Editing a nanobody against a Nocardioides PASTA domain-containing protein

The target was a PASTA domain-containing protein from Nocardioides, possibly a single domain of it: GTLFRGDEVRLVVSKGPELVTVPAGLVRSGVADATERLEALGFKVTTERSELYLGLGFVASVSPGEGEQVRKGSTITLYLV

The starting nanobody, numbered sequentially along its chain, was: QVQLVESGGGLVQAGGSLRLSCAASGFTFSEAIMAWYRQAPGKEREWVAAISSSGDITRYADSVKGRFTISRDNAKNTVYLQMNSLKPEDTAVYYCNVGIWLEGKPLQRYWGQGTQVTVSA

A model of the two together, with the target as the first chain:
Amino acid sequence: GTLFRGDEVRLVVSKGPELVTVPAGLVRSGVADATERLEALGFKVTTERSELYLGLGFVASVSPGEGEQVRKGSTITLYLV
Amino acid sequence: QVQLVESGGGLVQAGGSLRLSCAASGFTFSEAIMAWYRQAPGKEREWVAAISSSGDITRYADSVKGRFTISRDNAKNTVYLQMNSLKPEDTAVYYCNVGIWLEGKPLQRYWGQGTQVTVSA
């Protein structure tokens, strides 16, 4: 083709989804600290009780898990004891 | 390796009492969360009680509150369930369960073999 005309060829830059790693050190940390750390990275945070829930306010597990790469702005669930 | 061995089950008349024990080994008992569960024939396993690592916080299922007491002796690596005012509906296999903190992993859970409690009318 014509020049196509190099000045009419638009470079379409496809940015893949921006991924953020779920940080380490959330398990066994306090729920307030874990929430603050996750929100500082742009995550949304919800909490659920684990089967061993005692109202201690510590994180038993995280979903998606520590070290997983997830989309920026994803919701991370903290399962509490 | 983690081992939990329950004992103290048996046959008891309604209104009676039993004390269950769970002897633990293979992990740092004083850092672990301990719990009791039970499973009646034809039913799903259900949570009964839980106790914090220090023993200062306990929680109970509504069906056993006021009748059952969970406790622990960290010097003997043993958790207990004192069961008073027993009812036929308390009949079940009772299981000890542990929650163990391992670095870099979710809270890990292990089960004992269970001990049978049968409460006759």
């Amino acid at each position: 083709g014509t020049l196509f005309r190099g000045d009419e060829v638009r470079l379409v830059v496809s940015k893949g989804p921006e991924l953020v790693t779920v940080p380490a050190g959330l398990v066994r940390s306090g729920v307030a600290d874990a929430t603050e750390r996750l929100e500082a990275l742009g995550f949304k945070v919800t909490t659920e009780r684990s089967e061993l829930y005692l109202g201690l306010g510590f994180v038993a597990s995280v979903s998606p898990g520590e070290g997983e790469q997830v989309r920026k702005g994803s919701t991370i669930t903290l399962y509490l004891v | 390796q983690v081992q939990l061995v329950e004992s103290g089950g048996g046959l008891v008349q309604a209104g009676g009492s039993l004390r269950l024990s769970c002897a633990a080994s293979g992990f740092t008992f004083s850092e672990a969360i301990m719990a009791w569960y039970r499973q009646a024939p034809g039913k799903e396993r259900e949570w009964v009680a839980a106790i914090s690592s220090s023993g200062d916080i306990t929680r109970y299922a509504d069906s056993v509150k006021g009748r059952f007491t969970i406790s622990r002796d960290n010097a003997k690596n043993t958790v207990y369930l004192q069961m008073n005012s027993l009812k036929p509906e308390d009949t079940a296999v009772y299981y000890c369960n542990v929650g163990i903190w391992l670095e870099g992993k979710p809270l890990q859970r292990y089960w004992g073999q269970g001990t049978q409690v049968t409460v006759s009318a």

Nothing was measured at the bench, and all structures and effects on binding were computed predictions.

Trial 1. We began with arginine in place of Glu103, a residue in the binder's CDR3 loop that had no stable contact with the target. Predicted binding was reduced, so we kept the starting design as the parent sequence. The arginine found no partner either, and the contacts did not explain the cost of reversing this charge.

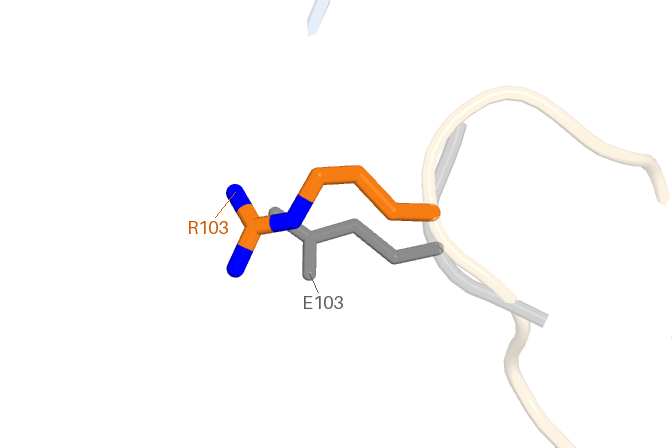
Arginine in place of Glu103, with no target residue near enough to draw; in close-ups the old side chain is gray, the new one orange and target residues blue. Only one of the repeated predictions is pictured each time, with dashes for its possible hydrogen bonds; the text follows the consensus of the predictions, so the two can differ.

Trial 2. Two CDR2 edits came together: threonine in place of Ile57, which lay against target Leu56, and tyrosine in place of Arg59, which rested on target Tyr53 and Leu54. The modelled interface deteriorated sharply, and both were dropped. The variant could not be placed reliably on the target, and neither edit could be blamed individually.

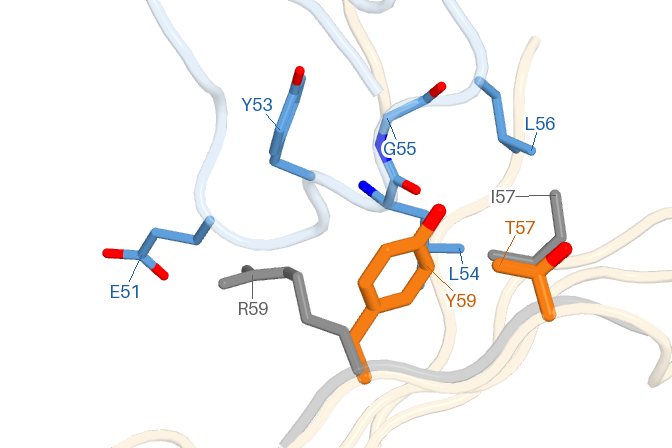
Threonine in place of Ile57 and tyrosine in place of Arg59, laid onto the earlier pose beside target Tyr53, Leu54 and Leu56.

Trial 3. Next came valine in place of Ile57, the CDR2 residue touching target Leu56. This variant was predicted to bind more tightly and became the parent sequence. The valine met both Leu54 and Leu56 of the target. Being one carbon smaller but still nonpolar, it perhaps let that leucine-rich loop settle closer.

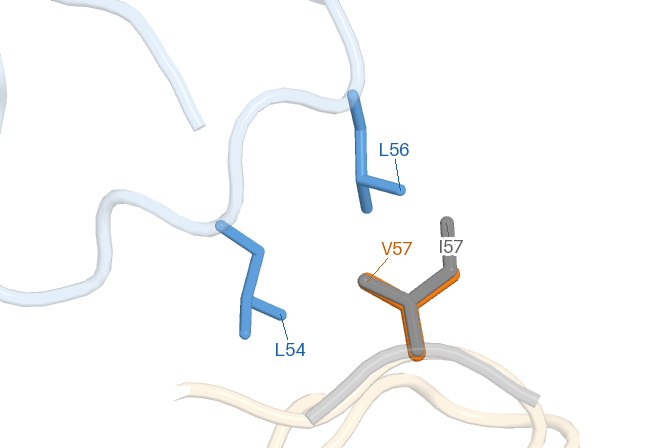
Valine in place of Ile57, with target Leu54 and Leu56.

Trial 4. We tried aspartate in place of Gly104, a CDR3 residue with no lasting target contact. The result was a much poorer predicted binder, and we discarded it. The aspartate touched nothing on the target, yet the pose shifted. Binder Ile33 traded target Leu52 for Leu56, binder Trp47 and Ala50 reached target Leu54 and Leu56 respectively, and binder Val57 left target Leu54. Binder Tyr37 also lost its hydrogen bond to the backbone of target Glu51. Removing a flexible glycine may have strained CDR3 in this sequence.

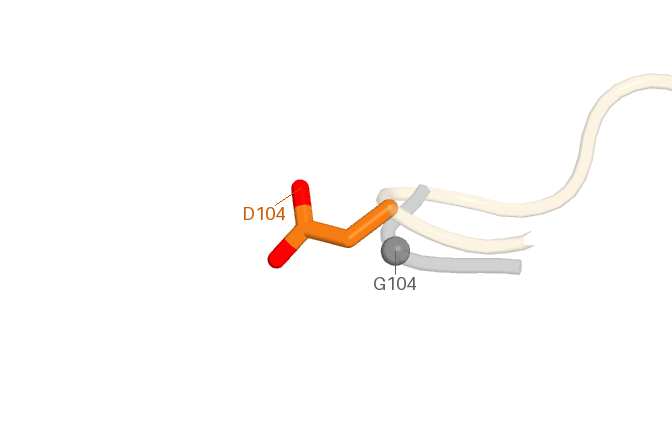
Aspartate in place of Gly104, with the old binder laid onto the new pose and no target residue in range.

Trial 5. Here CDR3 received leucine in place of Gly99, which grazed target Leu52, and glycine in place of Lys105, which grazed target Val27. The modelled interface improved, and both edits entered the parent sequence. Leu99 nestled against target Leu52 and Leu54, while Gly105 made no stable contact. The pose shifted with the same gains and losses elsewhere as in trial 4, so those alone could not account for the improvement. Filling a nonpolar gap with leucine was a plausible reason, though neither edit was tested separately.

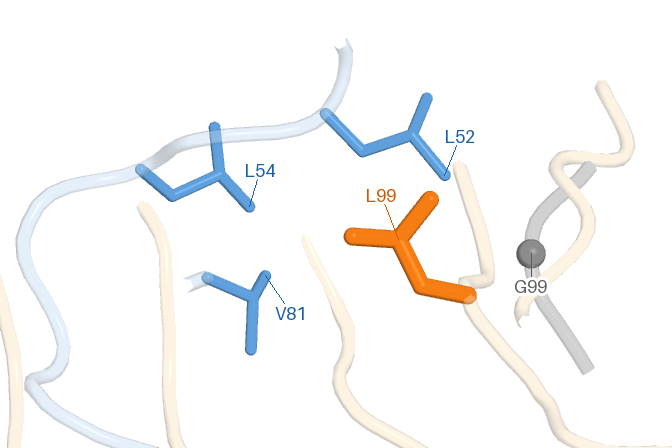
Leucine in place of Gly99, with target Leu52, Leu54 and Val81.

Trial 6. The edit was isoleucine in place of Thr58, a CDR2 residue that did not engage the target. Predicted binding was essentially unchanged, and the parent sequence stood. The isoleucine also stayed out of contact, probably leaving its nonpolar surface unused, while neighbouring Arg59 slipped off target Gly55.

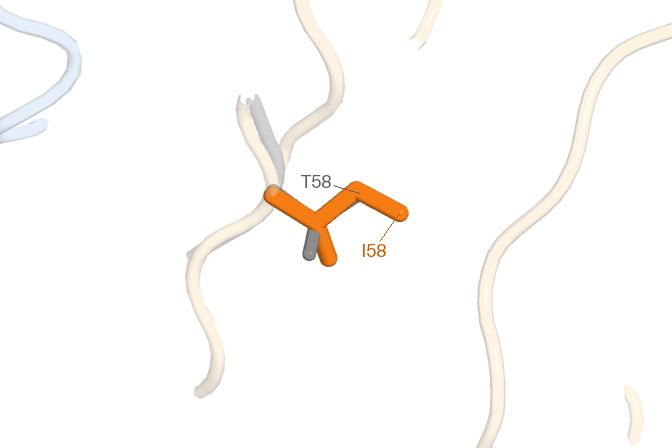
Isoleucine in place of Thr58, with no target residue close enough to show.

Trial 7. We combined aspartate in place of Gly104, still clear of the target, with glutamine in place of Arg109, which leaned on target Leu52 from CDR3. The pair was predicted to bind about as well as the parent sequence and was not retained. Gln109 kept the contact with target Leu52, and Asp104 made none. The penalty of trial 4 did not recur, possibly because the loop now had a glycine at 105.

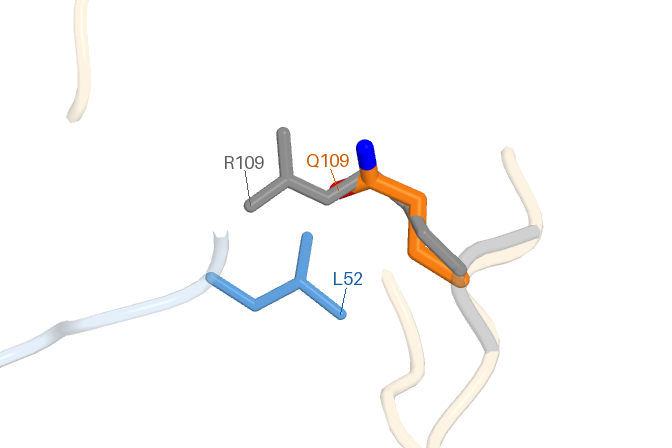
Glutamine in place of Arg109, with target Leu52.

Trial 8. In CDR2 we put serine in place of Ala50, which sat against target Leu54 and Leu56. The edit was predicted to impair binding, so alanine stayed. Serine kept those contacts and added a hydrogen bond to the backbone of target Leu54, but binder Trp47 lost that leucine and binder Arg59 lost target Leu56. The new bond apparently did not repay the disturbed packing and the cost of taking a hydroxyl out of water.

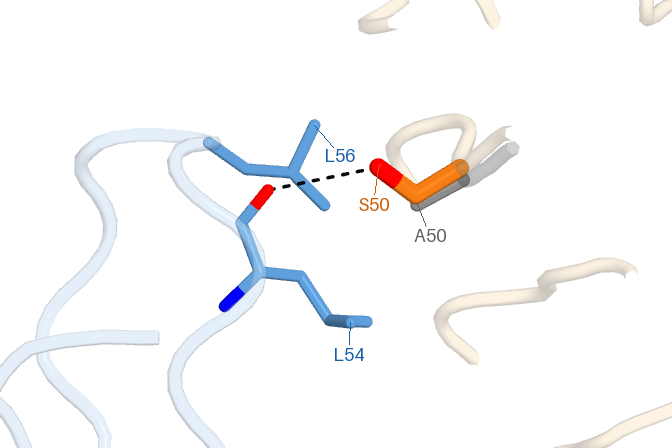
Serine in place of Ala50, with target Leu54 and Leu56.

Trial 9. We then took glutamine in place of Arg109, the neighbour of target Leu52, on its own. Predicted binding held level, and we left it aside. Glutamine maintained the contact, suggesting that the positive charge was dispensable. Arg109 had formed a salt bridge with target Glu51 in the starting design, but no longer did in the parent sequence.

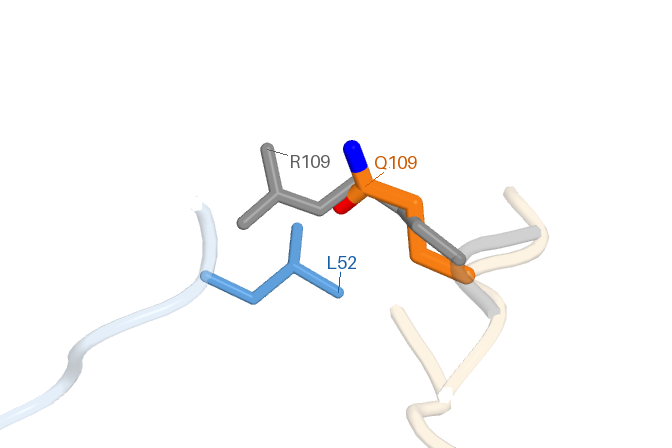
Glutamine in place of Arg109, beside target Leu52.

Trial 10. CDR1 received proline in place of Ile33, which contacted target Leu56 and Val81. The variant was predicted to bind far more weakly and went no further. Proline only brushed target Leu56 and missed Val81. Binder Trp101 picked up that valine, while binder Arg59 lost target Leu56. The compact ring probably left the nonpolar patch underfilled and may also have distorted the backbone.

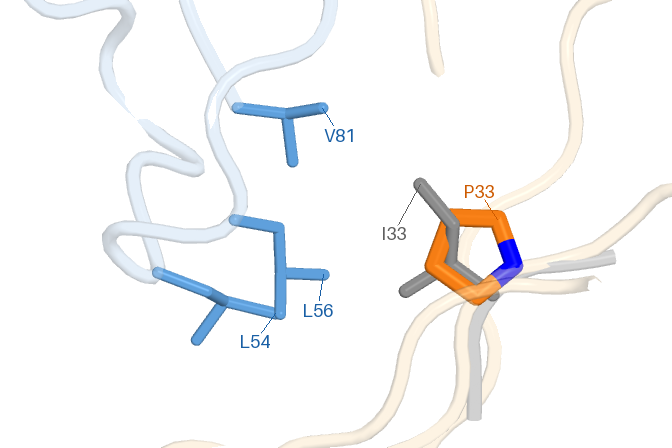
Proline in place of Ile33, with target Leu54, Leu56 and Val81.

Trial 11. We tested isoleucine in place of Gln108, a CDR3 residue in marginal contact with target Leu52. The modelled interface neither improved nor deteriorated appreciably, so glutamine remained. Isoleucine made no stable contact, suggesting that this position lay outside the main interface.

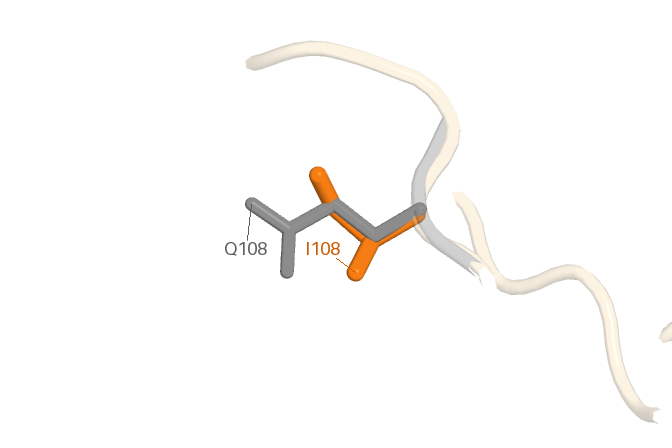
Isoleucine in place of Gln108, with no target residue in range.

Trial 12. The next edit was methionine in place of Ala35, at the end of CDR1, which lightly touched target Leu54. Predicted binding was greatly reduced, and the parent sequence was kept. No reliable pose emerged. The long side chain may have crowded the space that the target leucine occupied.

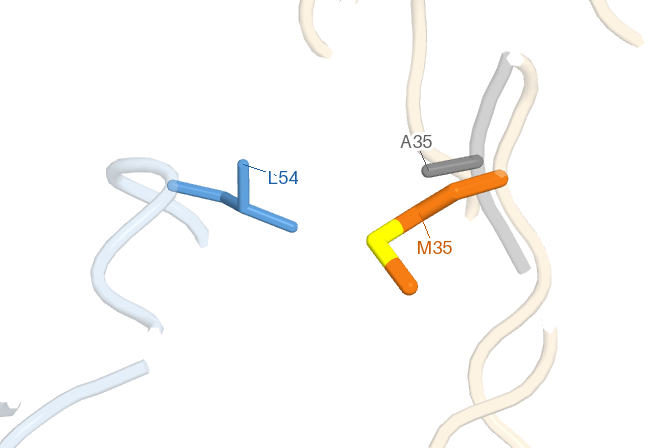
Methionine in place of Ala35, with target Leu54.

Trial 13. We put alanine in place of Arg109, shortening the CDR3 side chain that lay on target Leu52. This was neither a better nor a poorer predicted binder, and it was not adopted. Alanine only skimmed the target leucine, so even the nonpolar part of this contact seemed to matter little.

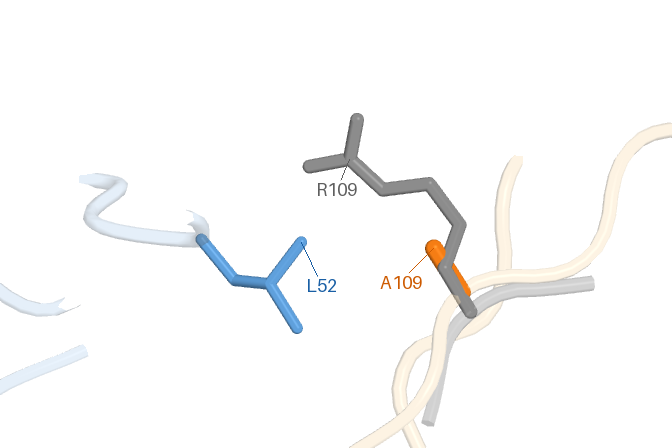
Alanine in place of Arg109, with target Leu52.

Trial 14. Nearby in CDR3, we tried phenylalanine in place of Leu107, which rested against target Leu52 and Val81. The edit was predicted to impair binding severely and was rejected. Phenylalanine kept those partners and added target Ala60, so the contacts alone did not explain the loss. Its broad, rigid ring may have fitted the space badly.

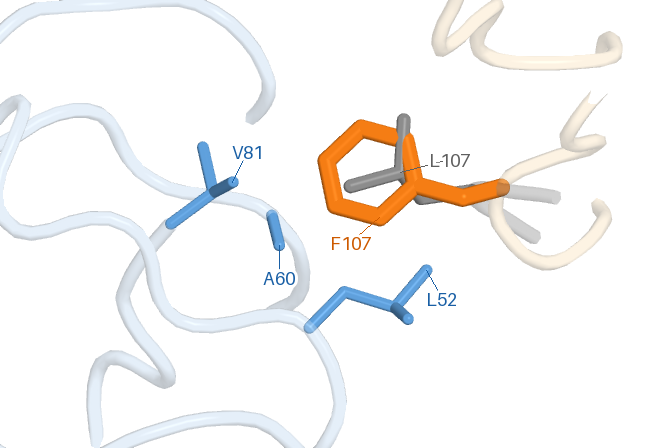
Phenylalanine in place of Leu107, with target Leu52, Ala60 and Val81.

Trial 15. At the same position, facing target Leu52 and Val81, we put glycine in place of Leu107. The modelled interface deteriorated markedly, and leucine stayed. Glycine made no stable contact, and binder Leu99 lost target Leu54. Together with trial 14, this suggested that the site needed a nonpolar side chain of leucine's size and shape.

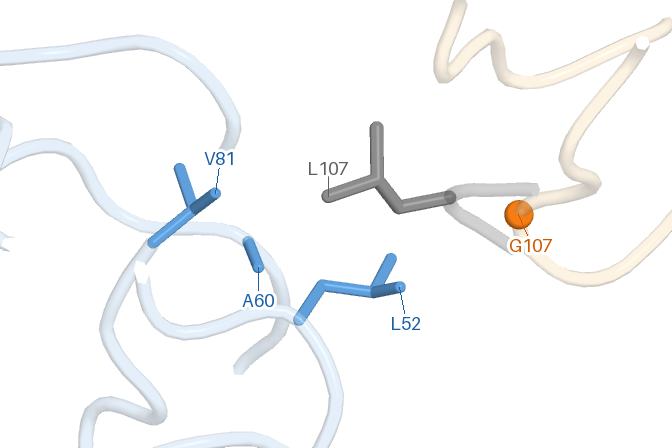
Glycine in place of Leu107, with target Leu52, Ala60 and Val81.

Trial 16. We paired aspartate in place of Gly104, which was clear of the target, with isoleucine in place of Gln108, which grazed target Leu52. Predicted binding hardly moved, and neither edit was carried forward. Both new residues stayed off the target, although binder Leu107 gained target Ala60. As in trial 7, this version of CDR3 appeared to tolerate the aspartate.

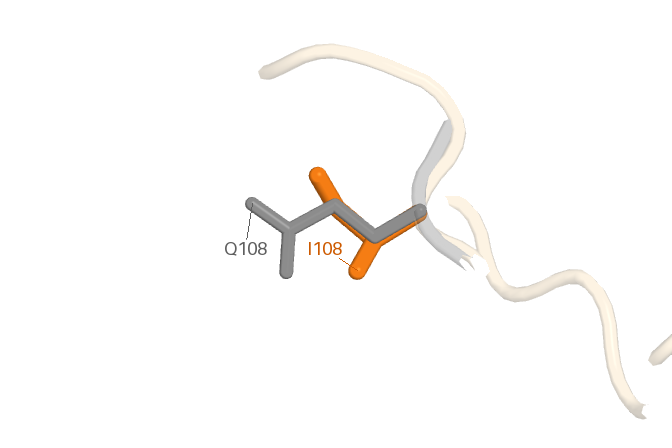
Isoleucine in place of Gln108, with no target residue near enough to draw.

Trial 17. In CDR1 we tried aspartate in place of Glu31, which formed a salt bridge with target Arg28. The variant was predicted to bind much like the parent sequence, which we kept. The shorter acid still made the salt bridge, presumably helped by the reach of the flexible arginine.

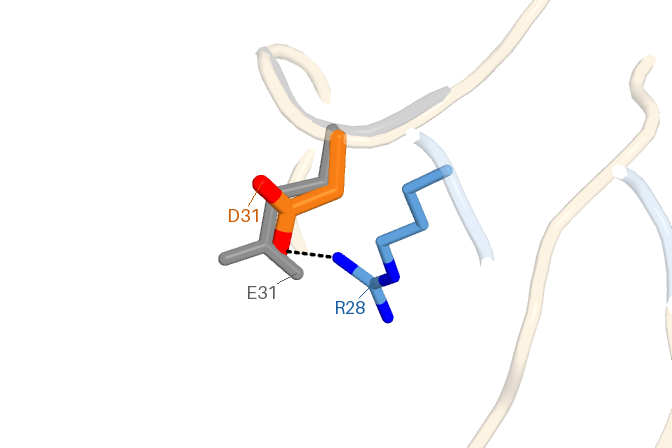
Aspartate in place of Glu31, with target Arg28.

Trial 18. We put leucine in place of Gln108, at the fringe of target Leu52. Predicted binding was about the same, and the edit was set aside. Like isoleucine, leucine found no stable partner here. The backbone of binder Trp101 lost a hydrogen bond to target Arg28, without evident cost.

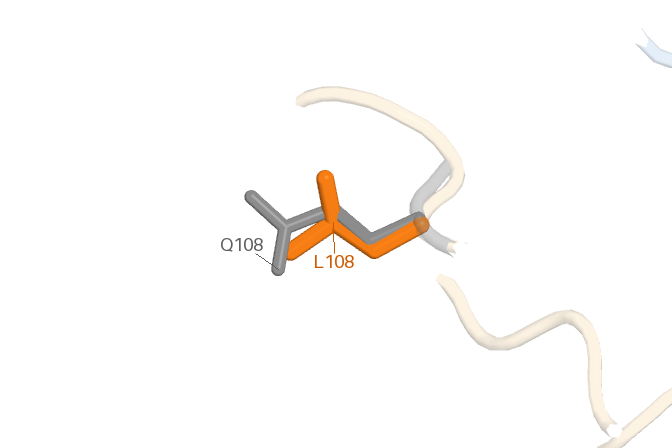
Leucine in place of Gln108, with no target residue close enough to show.

Trial 19. We tested glycine in place of Glu31, the CDR1 partner of target Arg28. The modelled interface was about as good as before, and the parent sequence stood. The salt bridge disappeared, suggesting that it had contributed little, as is common for charge pairs exposed to water.

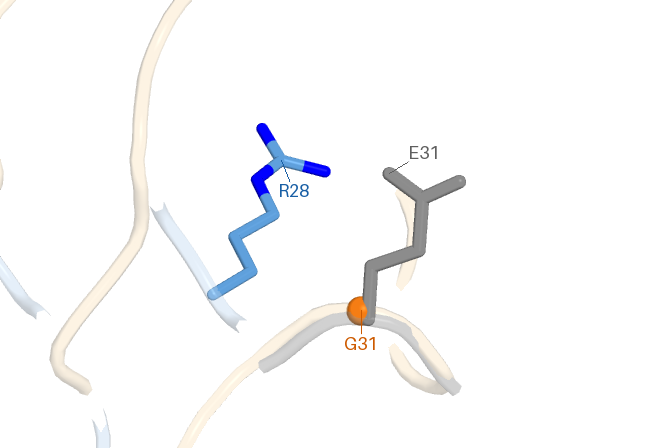
Glycine in place of Glu31, with target Arg28.

The best design was therefore that of trial 5, with valine in place of Ile57, leucine in place of Gly99 and glycine in place of Lys105. It was a far better predicted binder than the starting design, although confidence in its modelled interface was only moderate.

Its sequence was: QVQLVESGGGLVQAGGSLRLSCAASGFTFSEAIMAWYRQAPGKEREWVAAISSSGDVTRYADSVKGRFTISRDNAKNTVYLQMNSLKPEDTAVYYCNVLIWLEGGPLQRYWGQGTQVTVSA

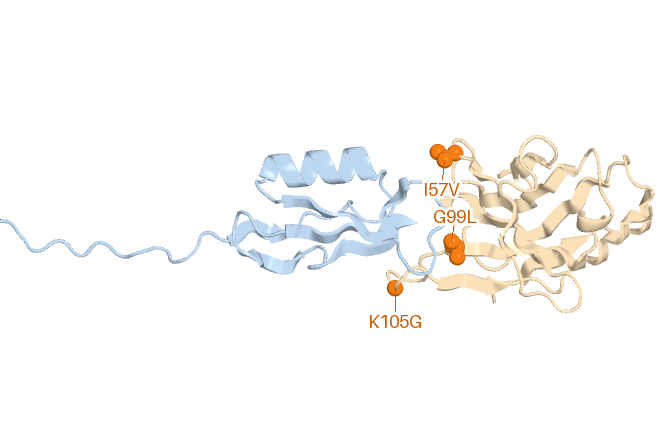
The whole final complex, with the target pale blue, the binder pale orange and the side chains that differ from the start as orange spheres.

What did this target want? The predictions favored closely fitted nonpolar side chains around its Leu52, Leu54, Leu56 and Val81. On the binder, that meant isoleucine at 33, valine at 57, leucine at 107 and probably leucine at 99, with small alanines at 35 and 50. Other binder contacts were never edited alone: Trp47 met target Leu54, Ser52 met target Phe58, and Arg59 hydrogen-bonded to the backbone of target Gly55. Likewise, binder Trp101 lay against target Val27, Arg28 and Ala60, hydrogen-bonding to the latter two.

The predictions disfavored proline at binder position 33, methionine at 35, serine at 50, arginine at 103, phenylalanine or glycine at 107, and the threonine and tyrosine pair at 57 and 59. Aspartate at 104 was tolerated only in variants carrying Leu99 and Gly105. Binder positions 31, 58, 108 and 109 accepted every edit tried without a predicted gain. Overall, a snug fit around the target's leucine-rich loop appeared to count for more than a salt bridge or an added hydrogen bond.